# Single Mutations in a Nanobody Against a Bacterial Ribosomal RNA Methyltransferase

The target was ribosomal RNA small subunit methyltransferase G, from bacteria.

Target sequence: MSSDAQPDDHPDLDALQTPPDSAAAVFGDREEVAVGYWRILATDGIDHGLMGPREVPRLWDRHILNCAVIGELIEKDERVFDVGSGAGLPGLPLAIARPDLSITLIEPLLRRSTFLERAVESLGLENVTVVRGRAEEKAVRAAVGLADVVTSRAVAPLSDSPSGPLPWFARAVG

Starting nanobody, numbered sequentially along the chain: QVQLVESGGGLVQAEGSLRLSCLVSGDIRYPPVLGWYRQAPGKQREFVARINYIGKTKYADSVRGRFTISKDNSKKTLYLQMGSLQPEDTAVYYCRLDSSSDYWGQGTQVTVSS

Predicted structure:
């Protein structure tokens, strides 16, 4: 075989970028937009520390395709807040799968909100708004208005936070 | 390393047409936004057109309806088809690639004579 050494610990990004067959059912004719989001996660998502390199082989099945389950709980044309959006999960794949929804990504950290804004521009997502700040801040609440649905993950502030993501005439999913 | 090389500029009569090309080389993993900007002598560089990863376009008001931006991913080439050219379109035209980093070409001169 070739004598050229290939010191390569990187996953094969081209192979991993290929969407599984189930992605077509979730994204339809917007599947290429979902591939673009995969590329964003696999590059800037890693570089900005939003996920570890070990997550790259799991991006489709663990992270991106999960939006289909959440979407079943959301009615047509609803306004959705993704609180503490981070890398844009689940808000961005949901926005890709459901262009009828109005998605607001609420993210307090500048580097993360900047990451989200660049993703939205690159992918041409017209149904997404990025708001920098915490959902409980007065200025943020004034800027974002009301939601029909709130998504929130991996947080235990519901027991300790009186201003949690709930009661803006919104139901929580996720 | 990403590099952008513009071509297709030149001298053209008013009401004429010209097609600019921008050859993109290098490894571009983040889905890019590609665009054209221009700078006339003594003026600031201004936006002309852009096309994002999925092919959605935006244009400056001054060129809408006369210019068309497009890309060919297999040839790694961005195009600007310019029609109904006027002396006011005279400028150096620059290709831009906005990805993980921001890249610019060297520019190509377009001169529209009356």
């Amino acid at each position: 075989m070739s004598s050229d050494a290939q010191p390569d610990d990187h996953p094969d990004l081209d192979a991993l970028q290929t969407p599984p067959d189930s992605a077509a059912a979730v994204f339809g004719d917007r599947e290429e937009v979902a591939v673009g989001y995969w590329r964003i996660l696999a590059t800037d998502g890693i570089d900005h520390g939003l996920m570890g390199p070990r997550e790259v082989p799991r991006l489709w099945d663990r992270h991106i395709l999960n939006c289909a389950v959440i979407g079943e709980l959301i009615e047509k044309d609803e306004r959705v807040f993704d609180v503490g959006s981070g890398a844009g999960l689940p808000g961005l794949p949901l926005a890709i799968a459901r262009p009828d929804l109005s998605i607001t990504l609420i993210e307090p950290l500048l580097r993360r909100s900047t990451f989200l804004e660049r993703a939205v521009e690159s992918l041409g997502l017209e149904n997404v708004t990025v708001v920098r700040g915490r959902a409980e801040e007065k200025a943020v609440r004034a800027a974002v208005g009301l939601a029909d649905v709130v998504t929130s993950r991996a947080v235990a502030p519901l027991s300790d936070s009186p201003s949690g993501p709930l009661p803006w005439f919104a139901r929580a999913v996720g | 390393q990403v590099q952008l090389v513009e071509s297709g500029g030149g001298l053209v009569q008013a009401e004429g047409s010209l097609r600019l090309s921008c050859l993109v080389s290098g490894d571009i993993r983040y889905p890019p936004v590609l665009g054209w900007y221009r700078q006339a002598p003594g003026k600031q560089r201004e936006f002309v057109a852009r096309i994002n990863y999925i092919g959605k376009t935006k244009y400056a008001d001054s060129v809408r309806g006369r210019f068309t931006i497009s890309k060919d991913n297999s040839k790694k080439t961005l195009y600007l088809q310019m029609g109904s050219l006027q002396p006011e379109d005279t400028a150096v035209y620059y290709c831009r690639l906005d990805s993980s980093s921001d890249y610019w070409g060297q520019g190509t001169q377009v001169t529209v004579s009356s």

All structures and binding outcomes described here were computed by a structure prediction model; none was measured, so whether any design really binds is unknown.

## Trial 1: Tyr53Thr

Tyr53 sits in CDR2 of the nanobody. In the starting design, which was the first lead, it packed against the target's Glu32 and Gly36, and its backbone paired with that of the target's Ser122. The mutation put a small, polar threonine there.

The variant was predicted to bind far worse, and the starting design stayed in the lead. The model could not place the variant with any confidence. Threonine has no aromatic ring and much less surface, so lost packing is the likely reason.

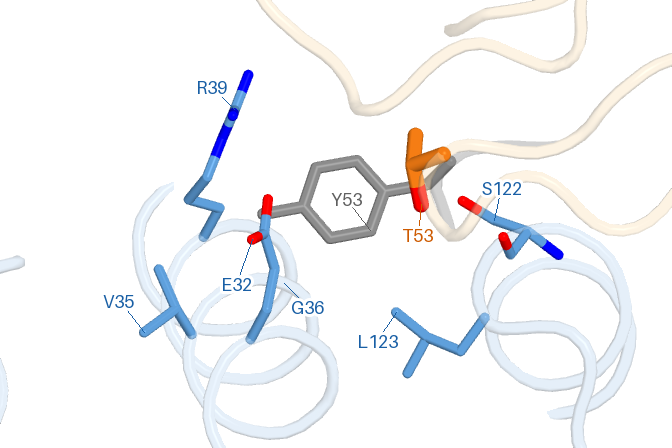
Close-up of Tyr53Thr laid onto the earlier design's pose, with the old side chain in gray, the new one in orange and target residues, including Glu32, Gly36 and Ser122, in blue. In every panel, a dashed line is a polar contact in that particular model; some don't hold up in repeat predictions, and the text doesn't count them.

## Trial 2: Ile54Phe

Next along CDR2, Ile54 rested on the target's Val33 and Leu123, an apolar patch. Phenylalanine kept the apolar character but was bulkier and aromatic.

By the model, this variant was far less likely to bind than the current lead, which was kept. No trustworthy placement came out of the prediction. The added bulk may have been too much for the space available.

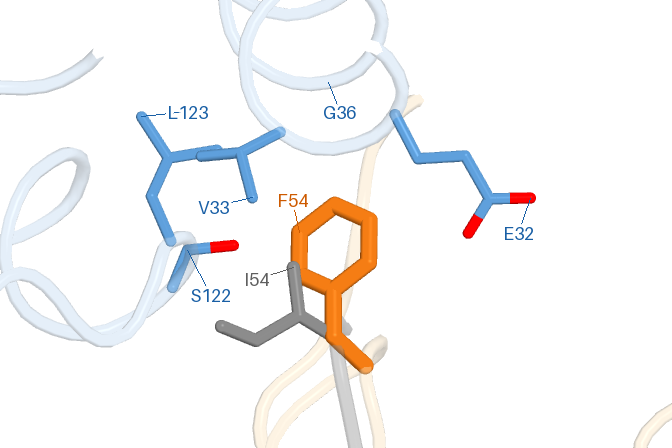
Close-up of Ile54Phe, with the target's Glu32, Val33, Gly36, Ser122 and Leu123 drawn.

## Trial 3: Pro32Ser

Pro32, in CDR1, made only marginal contact with the target's Ser122. The mutation replaced it with serine, which is smaller and polar.

The predicted effect was strongly negative, and the lead did not change. The model again gave no pose to rely on. So slight a contact does not explain so large a loss.

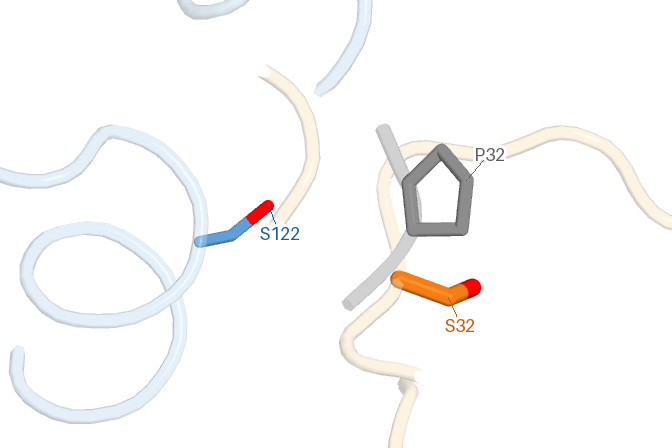
Close-up of Pro32Ser, with the target's Ser122 drawn.

## Trial 4: Leu34Met

Leu34 lies at the end of CDR1 and had no lasting contact with the target. Methionine is also apolar, with an unbranched and more flexible side chain.

This variant ranked better than the starting design and became the current lead. Met34 did not touch the target steadily either. Elsewhere, the binder's Arg29 now packed on the target's Thr43, while Ile54 no longer packed on the target's Val33. Any benefit was therefore probably indirect, and the contacts do not show how it arose.

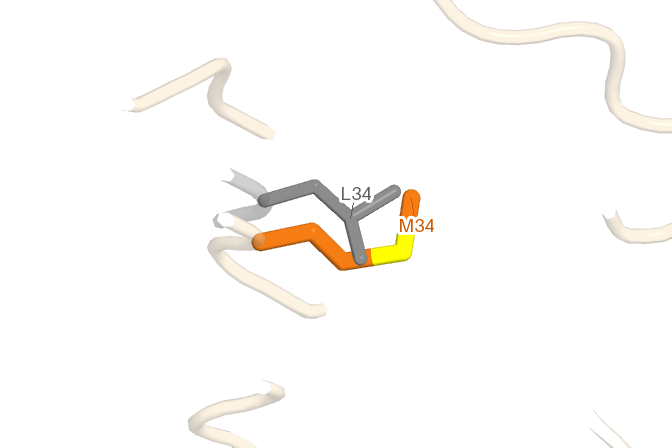
Close-up of Leu34Met, with no target residue close enough to be drawn.

## Trial 5: Asp98Gly

Asp98, in CDR3, formed a salt bridge with the target's Arg118. Glycine removed the whole side chain, and the negative charge with it.

The variant ranked far worse than the current lead, so Leu34Met alone was carried on. Gly98 kept no steady contact with the target, and the predicted pose shifted. Three contacts made by other binder residues also disappeared: the backbone hydrogen bond from Ile28 to the target's Arg39, the packing of Arg29 on Thr43, and the hydrogen bond from Asn52 to the backbone of Glu121. Loss of the charge pairing with Arg118 is the likeliest cause.

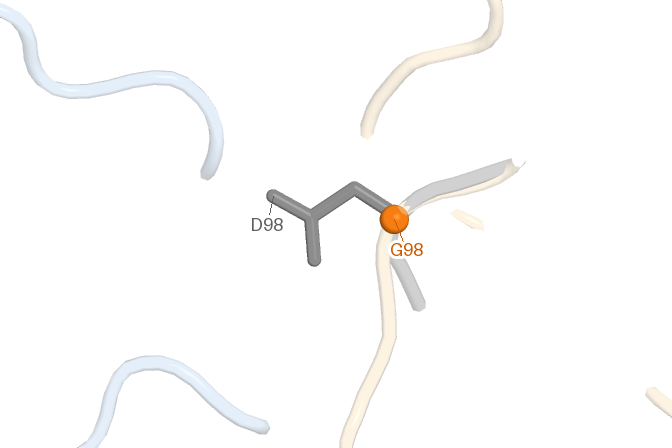
Close-up of Asp98Gly, with the old binder laid onto the new pose and no target residue close enough to be drawn.

## Trial 6: Asn52Ser

Asn52 is a CDR2 residue. Its side chain hydrogen-bonded to the backbone of the target's Glu121 and also packed on Ser122. Serine is polar too, but shorter.

The model predicted much worse binding, and the lead held. It offered no dependable pose for the variant. Serine can still form hydrogen bonds, so its shorter reach is a plausible explanation.

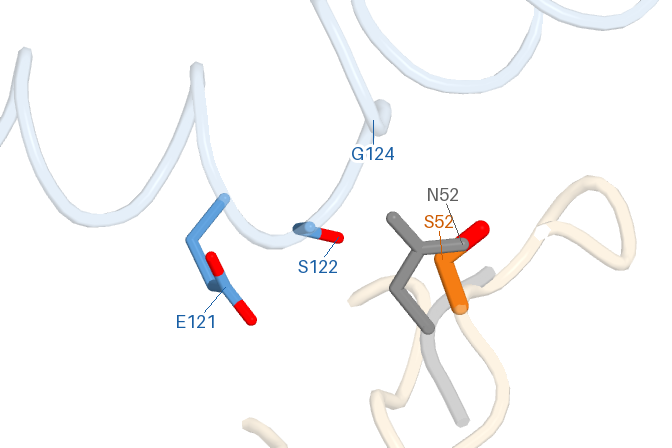
Close-up of Asn52Ser, with the target's Glu121, Ser122 and Gly124 drawn.

## Trial 7: Arg29Asp

Arg29, in CDR1, packed on the target's Leu13 and Thr43, and its backbone hydrogen-bonded to the target's Arg39. Aspartate is shorter and reversed the charge from positive to negative.

The predicted effect was negative, and large; the current lead remained in place. The variant's position on the target was left unresolved. The target's acidic Asp14 lies nearby, so repulsion between like charges may have contributed.

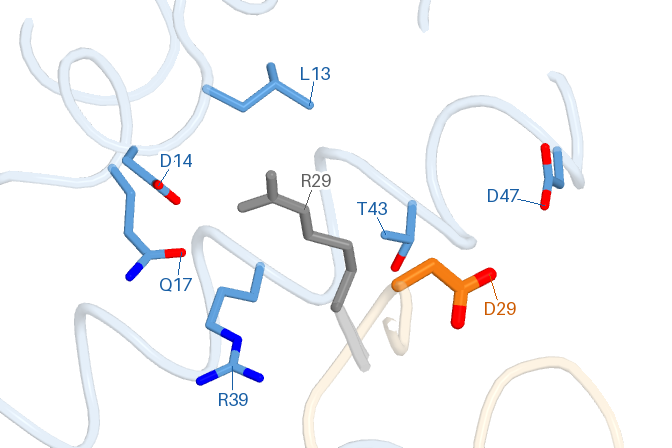
Close-up of Arg29Asp laid onto the earlier design's pose, with target residues including Leu13, Asp14, Gln17, Arg39 and Thr43 drawn.

## Trial 8: Arg29Lys

The same arginine, with the same contacts to Leu13, Thr43 and Arg39, was then changed to lysine. This mutation kept the positive charge but gave up arginine's broader, flatter end group.

Here too the variant was far less likely to bind, by the model, and it was not carried forward. Its pose could not be trusted. A positive charge alone was apparently not enough at this position; the larger arginine group probably mattered as well.

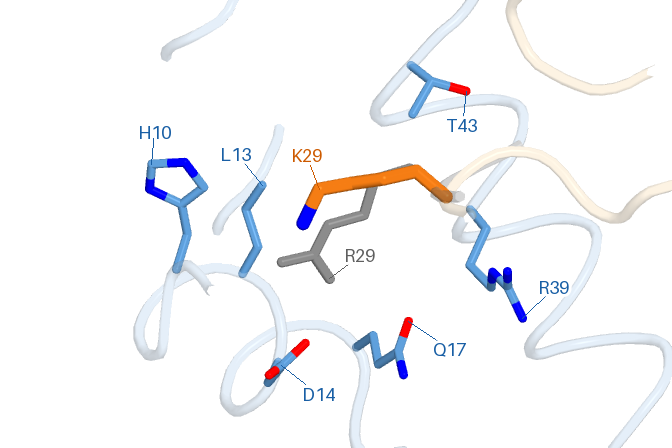
Close-up of Arg29Lys, with target residues including Leu13, Asp14, Gln17, Arg39 and Thr43 drawn.

## Trial 9: Asn52Thr

This trial returned to Asn52, which still bonded to the backbone of the target's Glu121 and packed on Ser122. Threonine carries a hydroxyl, as serine does, plus a methyl group.

Against the current lead it ranked far worse, and the lead was retained. No confident placement was found. As with serine, the hydroxyl probably could not stand in for asparagine's longer amide side chain.

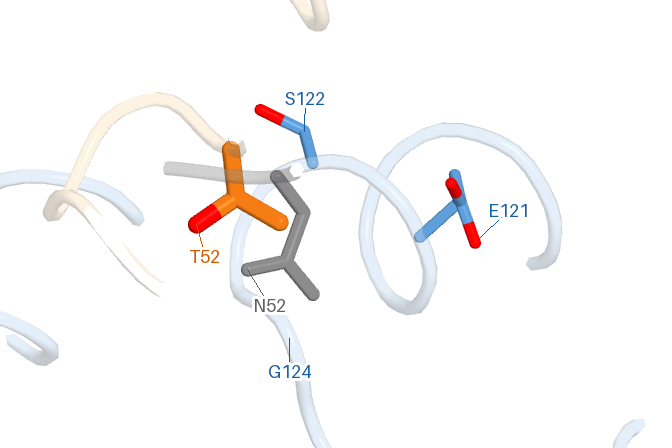
Close-up of Asn52Thr, with the target's Glu121, Ser122 and Gly124 drawn.

## Trial 10: Ser100Ala

Ser100, in CDR3, hydrogen-bonded to the target's Asp44. Alanine is close to serine in size but lacks the hydroxyl.

Predicted binding was far worse, and the lead was unchanged. The model reached no reliable pose. The missing hydroxyl, and with it the bond to Asp44, is the simplest explanation.

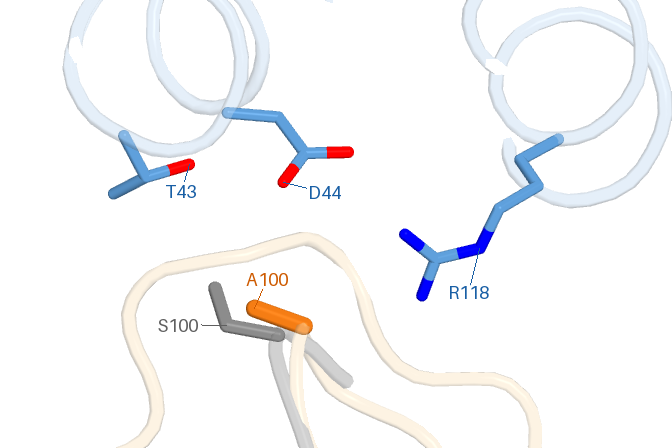
Close-up of Ser100Ala, with the target's Thr43, Asp44 and Arg118 drawn.

## Trial 11: Ser99Ala

One position earlier in CDR3, Ser99 met the target through its backbone, which hydrogen-bonded to Arg118. The mutation again exchanged serine for alanine.

This time the variant was predicted to bind far better, and it became the current lead, carrying Leu34Met and Ser99Ala. Ala99 kept the backbone bond to Arg118, which does not depend on the serine hydroxyl. The binder's Arg29 gained a hydrogen bond to the target's Gln17 and packing on Arg39, while Tyr30 lost a hydrogen bond to the backbone of Ala119. The hydroxyl was evidently dispensable in the model, but these modest changes do not fully account for so large a gain.

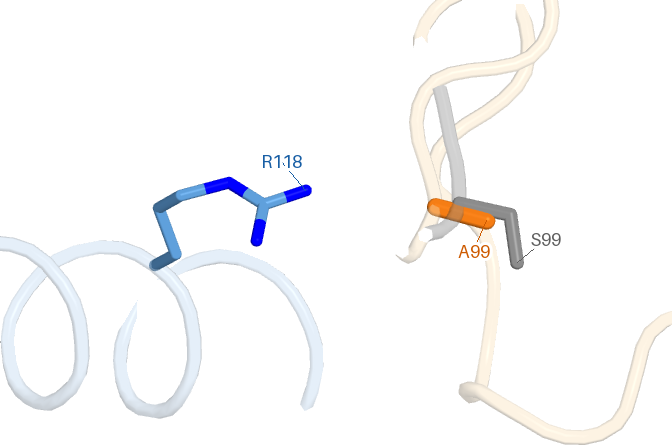
Close-up of Ser99Ala, with the target's Arg118 drawn.

## Trial 12: Tyr30Ile

Tyr30, in CDR1, packed on the target's Ile40 and Asp44. Isoleucine is apolar and smaller, with neither ring nor hydroxyl.

The variant ranked far worse, leaving the lead as it was. Its predicted placement carried no confidence. Isoleucine could in principle still pack on Ile40, so the loss probably reflects the missing aromatic surface, the missing hydroxyl, or both.

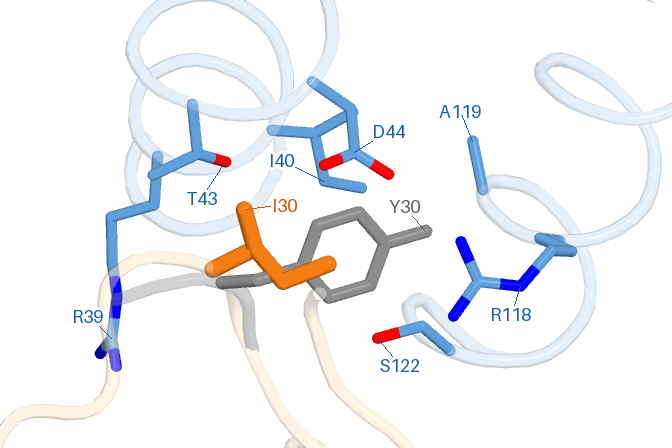
Close-up of Tyr30Ile laid onto the earlier design's pose, with target residues including Arg39, Ile40, Asp44 and Ala119 drawn.

## Trial 13: Ile54Gln

In the current lead, Ile54 packed on the target's Leu123 and Gly124. Glutamine introduced a longer, polar side chain.

The model put this variant far behind the lead, which was kept. It found no convincing pose. A polar group is a poor partner for the apolar Leu123, which may explain the result.

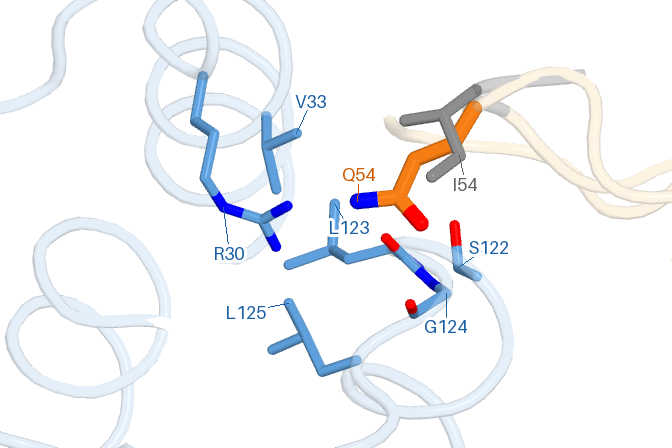
Close-up of Ile54Gln laid onto the earlier design's pose, with target residues including Val33, Ser122, Leu123 and Gly124 drawn.

## Trial 14: Pro32Trp

Pro32 came only lightly against the target's Arg39 and Ser122. Tryptophan put a very large aromatic side chain in its place.

The predicted effect was again negative and large, and the mutation was dropped. The model did not settle on a pose. Crowding is possible, but the smaller serine had failed here too, so size alone cannot explain this position.

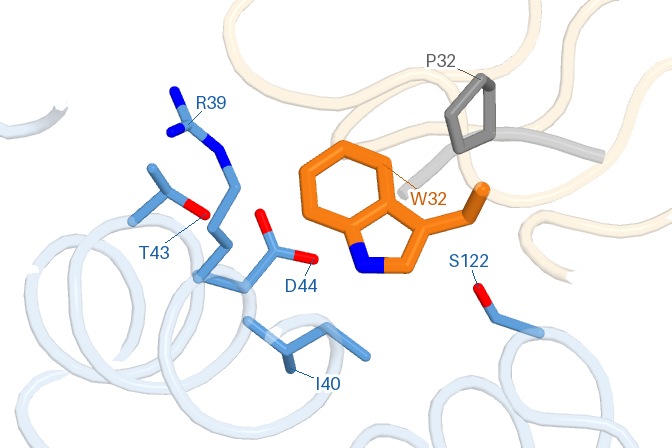
Close-up of Pro32Trp, with the target's Arg39, Ile40, Thr43, Asp44 and Ser122 drawn.

## Trial 15: Tyr53Thr, on the new lead

The mutation of the first trial was repeated in the changed background. Tyr53 now packed on the target's Glu32, Gly36 and Leu123, its side chain hydrogen-bonded to the backbone of Glu32, and its backbone still paired with that of Ser122.

Threonine was once more predicted to bind far worse, and the lead stood. As before, no credible pose emerged. The smaller, non-aromatic side chain probably could not replace tyrosine's packing.

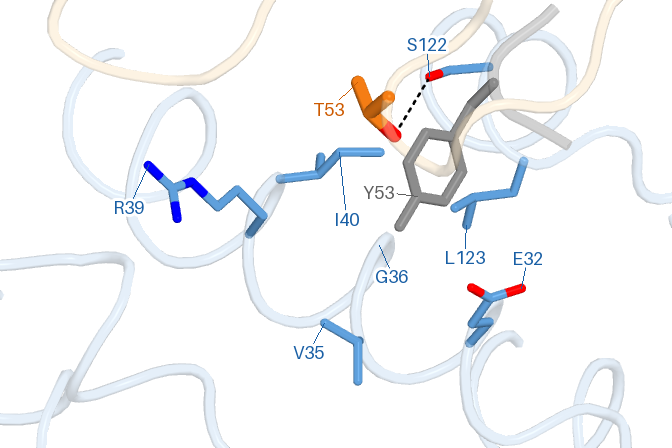
Close-up of Tyr53Thr in the later lead, with target residues including Glu32, Gly36, Arg39, Ser122 and Leu123 drawn.

## Trial 16: Ile54Pro

Ile54, still packed on the target's Leu123 and Gly124, was changed to proline, which is compact and largely apolar.

The variant ranked better than the current lead and replaced it. Pro54 still packed on Leu123, though no longer on Gly124. The neighboring Tyr53 gained a hydrogen bond to the target's Arg39 but lost its packing on Leu123 and its bond to the backbone of Glu32. A small apolar side chain seems to suit this spot, although the mixed contact changes do not settle why proline surpassed isoleucine.

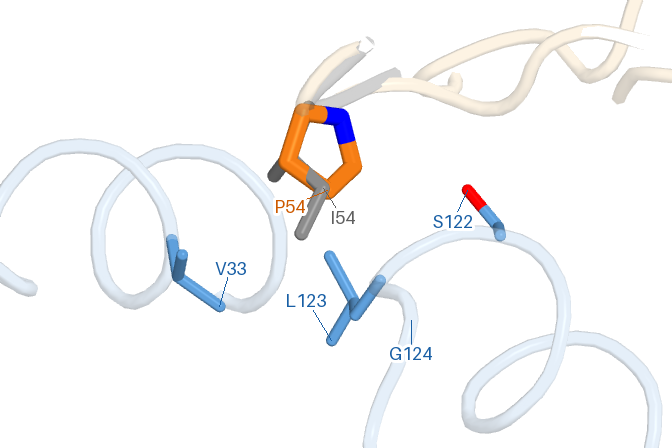
Close-up of Ile54Pro, with the target's Val33, Ser122, Leu123 and Gly124 drawn.

## The final design

The best design combined Leu34Met, Ser99Ala and Ile54Pro. It ranked far better than the starting nanobody, and its interface was predicted with confidence.

Final sequence: QVQLVESGGGLVQAEGSLRLSCLVSGDIRYPPVMGWYRQAPGKQREFVARINYPGKTKYADSVRGRFTISKDNSKKTLYLQMGSLQPEDTAVYYCRLDASSDYWGQGTQVTVSS

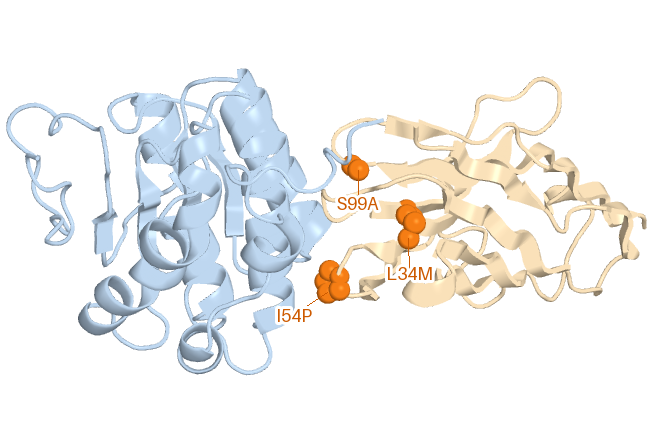
The whole final complex, with the target in pale blue, the binder in pale orange and the side chains that differ from the start as orange spheres.

## What this target wants from a binder

The predictions favor a binder that meets the target with aromatic, charged and hydrogen-bonding side chains at fixed places. In CDR1, position 30 favors tyrosine against the target's Ile40 and Asp44, though only isoleucine was tried instead. Position 29 favors arginine, near Leu13, Asp14, Gln17 and Arg39; neither a reversed charge nor lysine sufficed. Proline is favored at position 32 for reasons the contacts do not reveal.

In CDR2, position 53 favors a large aromatic residue beside Glu32 and Gly36, and position 52 favors asparagine, which reaches the backbone of Glu121. Position 54 favors a compact apolar residue against Leu123, rather than a bulky aromatic or a polar one.

In CDR3, position 98 favors a negative charge facing Arg118, and position 100 a hydroxyl near Asp44. Position 99 works through its backbone, and alanine is preferred to serine there. Methionine at position 34 also helps in the model, without touching the target.

Arg50 and Lys56 form predicted salt bridges with Glu121 and Glu126 in the final design, but neither was mutated, so their importance remains untested. The changes to avoid are those that shorten asparagine 52, strip the aromatic ring from positions 30 or 53, or remove the polar groups at positions 98 and 100.